Engineer: A loop tyrosine sits amid the binding site on Cas2, the CRISPR-associated endoribonuclease from Fusobacterium, and an 80-residue minibinder rests against it.

Target sequence: MRLLIMFDLPMNDNFEKKEYREFRHFLIENGFLMLQYSVYTRICTNQAMADNYIKKIENYIPTDGSIRGLIITEKQYEKMKIFLGKKSKQESIITDKKMIIF

Starting binder: GLSEEEEEALMEEFVRRLSRAVPPLDDDMIRFHGLLFILYLVQEESEGRPVDAQRVMDEMIRMIQRGAEFMAEEEEEEEQ

This is the structural model for those sequences.
Amino acid sequence: MRLLIMFDLPMNDNFEKKEYREFRHFLIENGFLMLQYSVYTRICTNQAMADNYIKKIENYIPTDGSIRGLIITEKQYEKMKIFLGKKSKQESIITDKKMIIF
Amino acid sequence: GLSEEEEEALMEEFVRRLSRAVPPLDDDMIRFHGLLFILYLVQEESEGRPVDAQRVMDEMIRMIQRGAEFMAEEEEEEEQ
Repeated sequence: MRLLIMFDLPMNDNFEKKEYREFRHFLIENGFLMLQYSVYTRICTNQAMADNYIKKIENYIPTDGSIRGLIITEKQYEKMKIFLGKKSKQESIITDKKMIIF
Repeated sequence: GLSEEEEEALMEEFVRRLSRAVPPLDDDMIRFHGLLFILYLVQEESEGRPVDAQRVMDEMIRMIQRGAEFMAEEEEEEEQ
């Protein structure tokens, strides 16, 4: 299953922009990858793992922020990737280059 | 719950608003976010909350706008 996270943080001044950057880094450090603007995804082995990440993220986000989590099946994720067709081709090329560079 | 006609109308409104709010998004990215919008509405309904489609739409568009703005600013800082 996949956990999709969207978050909302204000970006009106330099301090808030720094908080936004730090939160994004926190997601990446916890194994999330950016799929699209504001949408981050992580593979979870079961519902309990997904729920634990949601709680961790909710505890970390600044009080003026909010998150939305969505847990989807791999079939739903594959269906959504169809809409990323042009980008999926570009992502496939980039992924192949990254794998070669390993 | 939402009828198929209501979902289609909400999707069309979301697509129009998102394309105006975040011009760098191409059609595929807009459709991806449109699917997420519908899935979040279904999630709210399944959790027994009143479905406020306009609030969800406003919230998601703001999130996407902020994400796009952040990424654009990060690209400028990296190049300069």

Analyst: That is target Y37. The binder's second helix covers a largely hydrophobic patch including target V39, L70, M80 and F83, while its third meets charged target residues such as D8 and R21. All structures and binding changes here are computed predictions, not measurements. Each design makes swaps in the parent, the best binder so far.

Engineer: Binder F32 lies against target L35, Q36, V39, M80 and L84, and binder A68 against target Y37. Tell me what F32E with A68W does to affinity.

Analyst: The pair leaves predicted affinity about unchanged, so the parent stays. E32 hydrogen-bonds to target Q36 and still touches L84, while W68 stays on target Y37. The new bond or the larger ring may offset the lost hydrophobic contact.

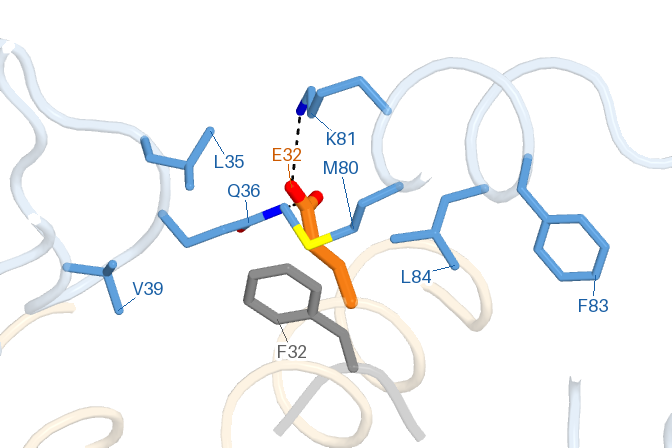
F32E, with the old side chain gray, the new one orange, and target residues including Q36, M80 and L84 blue. Dashes in these pictures mark polar contacts in a single prediction; only those that persist from model to model count as bonds in the text.

Engineer: Binder R62 and E74 form salt bridges with target D8 and R21, respectively. Binder I64 grazes target M6, Y37 and S38, and binder F70 contacts target M11, Y20, R21 and R24. Would you expect R62N, I64M, F70L and E74D to loosen the hold?

Analyst: Yes, the predicted hold loosens, and the swaps are dropped. The binder cannot be placed reliably, so lost charge pairing and aromatic contact are only possible causes.

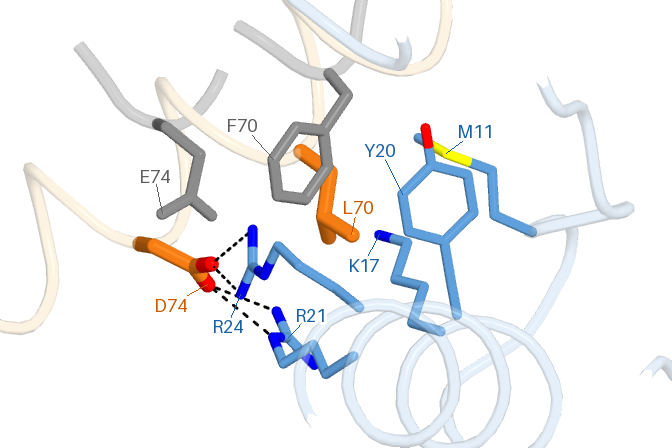
F70L and E74D beside target M11, Y20, R21 and R24.

Engineer: Binder H33 only brushes target Q36, Y37 and V39. Were the binder to carry H33R, how would it fare?

Analyst: Likely worse than the parent, which stays. R33 hydrogen-bonds to target Q36, but the binder shifts and its F32 leaves target Q36 and V39. A long, charged side chain may fit poorly beside this hydrophobic patch.

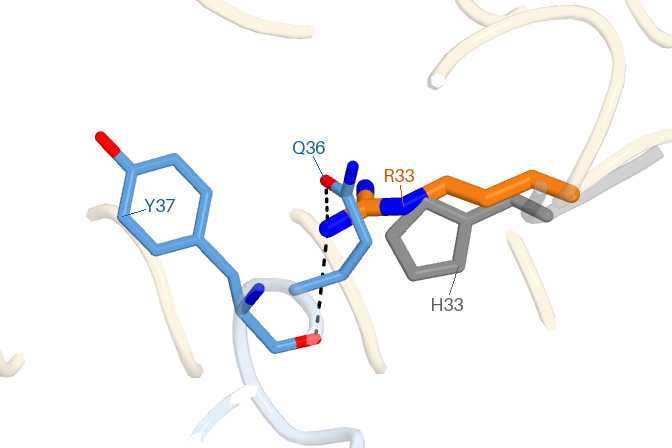
H33R near target Q36 and Y37, with the old binder laid onto the new pose.

Engineer: Binder L35 rests on target F83, and binder M71 on target M34 and Y37, while binder H33 and I64 make glancing contact. Does a design with H33Y, L35T, I64T and M71E bind more tightly or more loosely?

Analyst: More tightly, by prediction, and it becomes the parent. Y33 sits against target Q36 and V39 and hydrogen-bonds to the Y37 backbone. E71 keeps methionine's contacts and adds a salt bridge to target R24. Both threonines hardly reach the target. The new polar bonds plausibly help, though no swap is isolated.

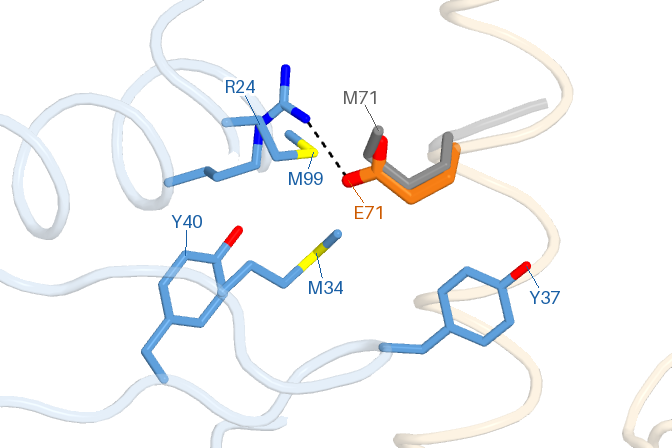
M71E with target R24, M34 and Y37.

Engineer: Binder Y33 now has that backbone bond, binder T35 skims target M80 and F83, and binder E78 skims target K97. Estimate whether Y33L, T35S and E78I improve, impair or maintain binding.

Analyst: They likely impair it, and are not kept. S35 meets target M80, I78 has no lasting contact, and L33 retains only target Q36. Leucine's side chain cannot hydrogen-bond, which may explain part of the loss.

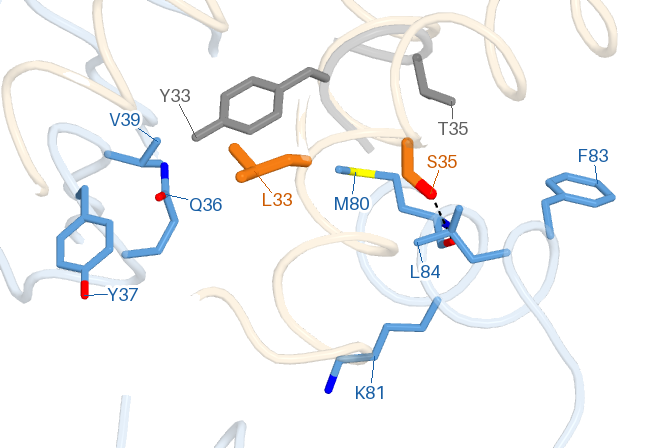
Y33L and T35S among target Q36, Y37, V39 and M80.

Engineer: Binder F70 lies on target M11, Y20, R21 and R24. Binder E71 pairs with that R24, and binder E74 with both arginines. Do F70N, E71A and E74I strengthen the hold?

Analyst: No, predicted binding gets weaker, so the parent stands. The binder shifts, with N70 hydrogen-bonding to the target L9 backbone, A71 touching target Y37, and I74 touching target M11 and Y20. These probably cannot replace the ring and salt bridges together.

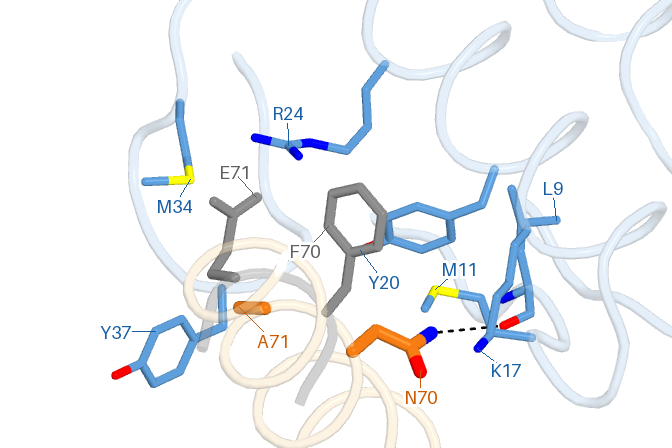
F70N and E71A with target L9, M11, Y20, R24 and Y37.

Engineer: Binder M63 contacts target M6, F7, D8 and S38, and its backbone hydrogen-bonds to that serine. Tell me what M63A does to affinity.

Analyst: It raises predicted affinity and is carried forward. A63 touches only target D8, but binder Y33 now reaches target M6, and binder Y40 gains target L70 and bonds to the backbone of target R68. Some other contacts go. Removing bulk may let the neighboring helix settle better.

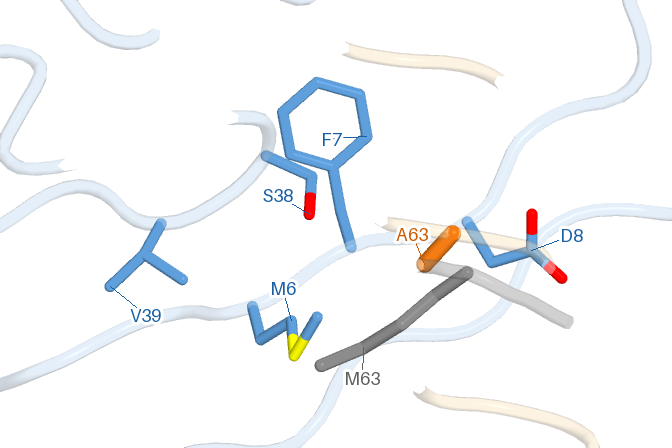
M63A beside target M6, F7, D8 and S38.

Engineer: Binder Y33 and M60 both touch target M6, and the tyrosine also holds target Q36 and the Y37 backbone. Would you expect Y33F with M60F to loosen the hold?

Analyst: Yes, it is expected to loosen, so neither is kept. Both new rings touch target V39, but F33 lacks the hydroxyl for the backbone bond. That loss is a plausible cause, although the bulk of F60 could contribute.

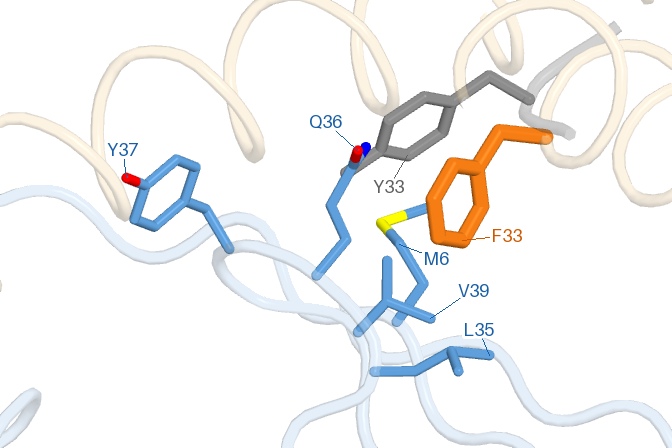
Y33F with target M6, Q36, Y37 and V39.

Engineer: Binder F32 occupies the patch around target M80. Binder Y40 contacts target M6, R68 and L70, and binder R66 pairs with target D8 while lying along L9 and P10. With F32Y, Y40I and R66G, how would the binder fare?

Analyst: Likely far worse than the parent, which remains. No dependable pose emerges to show why. Isoleucine cannot make tyrosine's hydrogen bond, glycine removes a salt bridge and can destabilize a helix, and the added hydroxyl may suit the patch poorly.

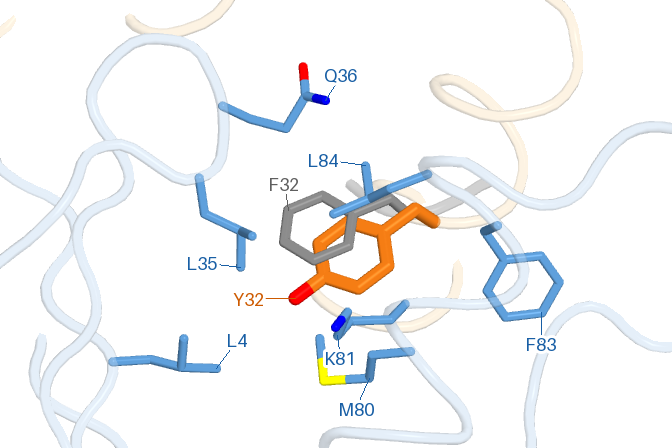
F32Y laid onto the earlier pose, near target L35, Q36, M80 and L84.

Engineer: Binder L36 nestles against target V39 and M80, and binder E74 pairs with target R21. Does a design with L36R and E74D bind more tightly or more loosely?

Analyst: Far more loosely in the prediction, and it is discarded. Its placement is uncertain. Burying arginine's charge among hydrophobic residues is a likely cost, but the shorter acid's effect cannot be separated.

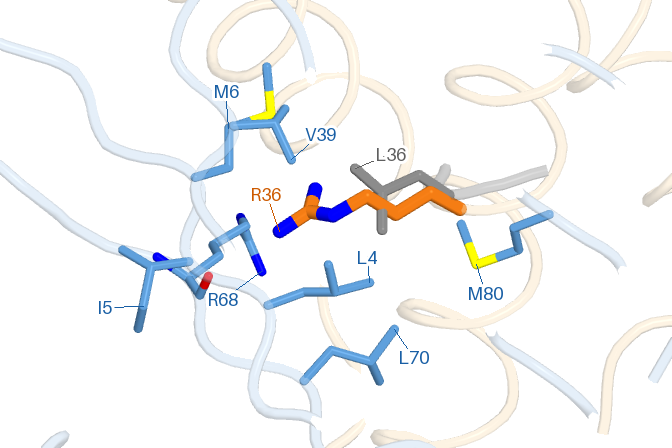
L36R laid onto the earlier pose, near target M6, V39, L70 and M80.

Engineer: Binder D28 and R31 both touch target F83, and binder R55 sits near target R68. Estimate whether D28G, R31Q and R55Q improve, impair or maintain binding.

Analyst: They likely improve it, giving a new parent. Q31 stays on target F83, G28 scarcely reaches it, and Q55 just brushes target R68. Relieving repulsion between the two arginines may help, though the swaps share the credit.

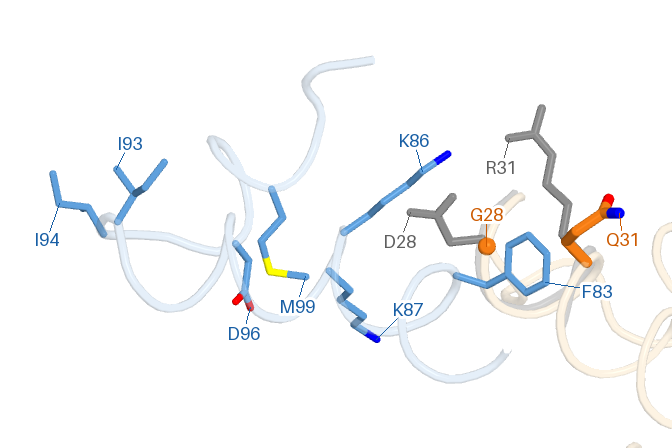
R31Q and D28G near target F83, K86 and K87.

Engineer: Binder V15, in the first helix, has no stable target contact, and binder M29 leans on target K87. Do V15E and M29Q strengthen the hold?

Analyst: Yes, modelled binding strengthens, and both carry forward. Q29 hydrogen-bonds to target Q36, while E15 still has no steady partner. The amide pairing may be responsible, but an indirect effect of the added charge is possible.

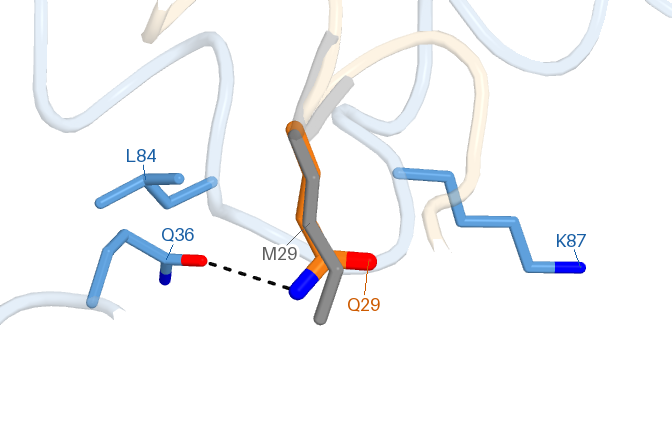
M29Q with target Q36, L84 and K87.

Engineer: Binder Q29 makes that bond, binder F32 and L36 share target M80, and binder L36 and L39 share target L70. Tell me what Q29K, F32R, L36V and L39E do to affinity.

Analyst: They lower predicted affinity sharply, so the parent stays. There is no trustworthy pose to inspect. Putting several charges against a hydrophobic surface while shortening a leucine probably undermines the second helix's fit.

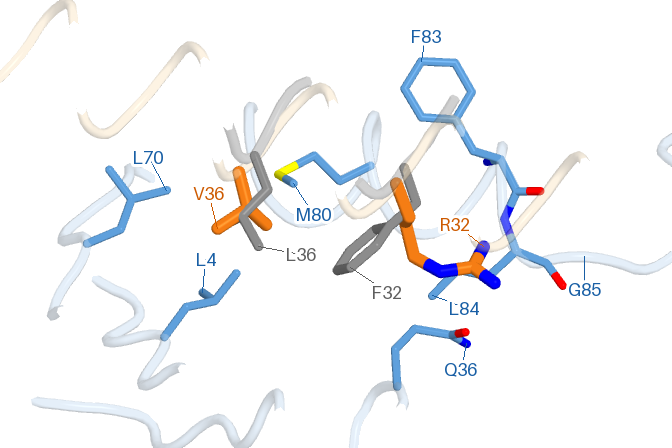
F32R and L36V laid onto the earlier pose, near target Q36, L70, M80 and L84.

Engineer: Binder E74 still pairs with target R21. Would you expect E74K to loosen the hold?

Analyst: No, the predicted hold is about unchanged, and the parent is retained. K74 loses the salt bridge and sits near the like charge of target R24. These contacts do not explain the tolerance, though water may screen the charges.

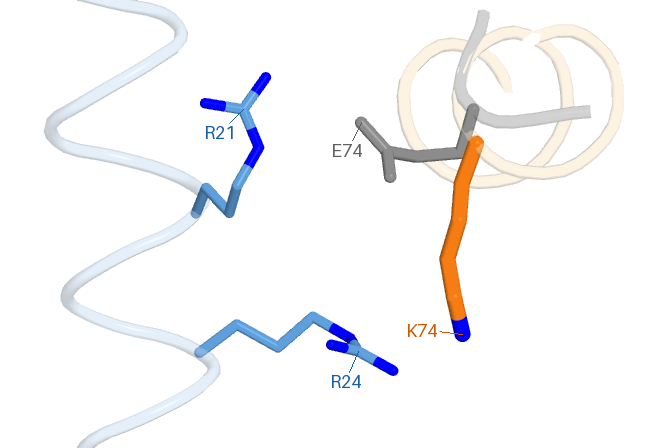
E74K beside target R21 and R24.

Engineer: Binder L39 touches target L70. Were the binder to carry L39W, how would it fare?

Analyst: Likely on par with the parent, so leucine stays. W39 spreads across target L70, I72, Q76, K79 and M80, while binder T35 loses target M80. Leucine may already supply the contact that matters.

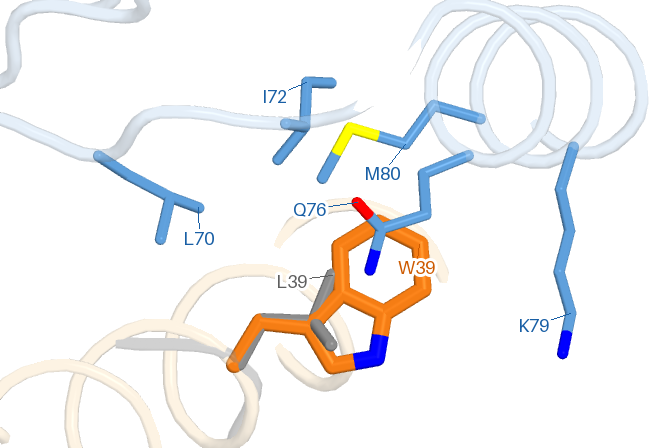
L39W with target L70, I72, Q76, K79 and M80.

Engineer: Binder Y33 contacts target M6, Q36 and V39 and bonds to the Y37 backbone. Binder V56 rests on target R68. With Y33H and V56I, is binding tighter or looser?

Analyst: Looser, as computed, and the parent stands. I56 keeps valine's contact, but H33 loses the backbone bond and only grazes the target. Histidine is probably too short, though the swaps are not separated.

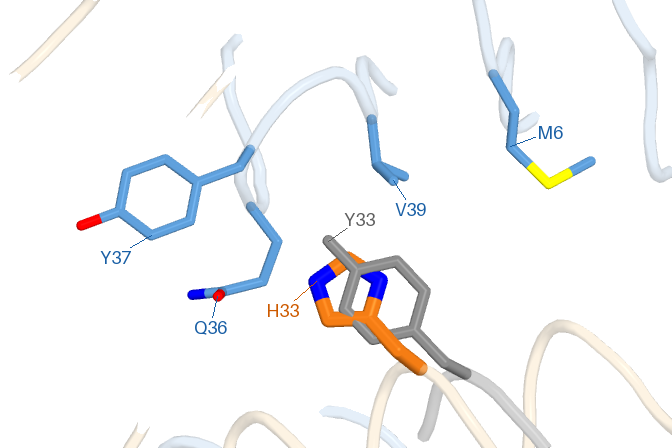
Y33H with target M6, Q36, Y37 and V39.

Engineer: Which design comes out best overall?

Analyst: The one carrying V15E, D28G, M29Q, R31Q, H33Y, L35T, R55Q, M63A, I64T and M71E. It is predicted to bind far better than the start, with a confidently modelled interface.

Its sequence: GLSEEEEEALMEEFERRLSRAVPPLDDGQIQFYGTLFILYLVQEESEGRPVDAQQVMDEMIRATQRGAEFEAEEEEEEEQ

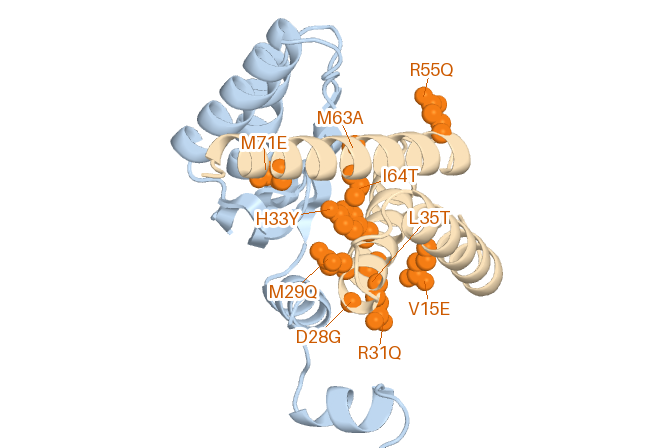
The whole final complex, with the target pale blue, the binder pale orange, and side chains that differ from the start as orange spheres.

Engineer: What does this target want from a binder?

Analyst: On the second helix, the predictions favor tyrosine at 33, with its ring against target M6, Q36 and V39 and a hydrogen bond to the Y37 backbone. Every design replacing it does worse, though always with other swaps. They also favor keeping binder F32, L36 and L39 hydrophobic over target L70 and M80, binder Y40 against target R68, and glutamine at 29 beside target Q36.

On the third helix, alanine over methionine at 63 is the one gain traced to a single swap. The favored design also has neutral Q55 near target R68, arginines at 62 and 66 for target D8, aromatic F70 on target M11 and Y20, and acidic E71 for target R24, all supported only by grouped swaps.

The predictions argue against arginine at binder position 33 and against loading the hydrophobic face with charge, probably including position 36, although glutamate at 32 is tolerated alongside A68W. Extra bulk at 39 brings no predicted gain, and the charge at 74 appears to matter little.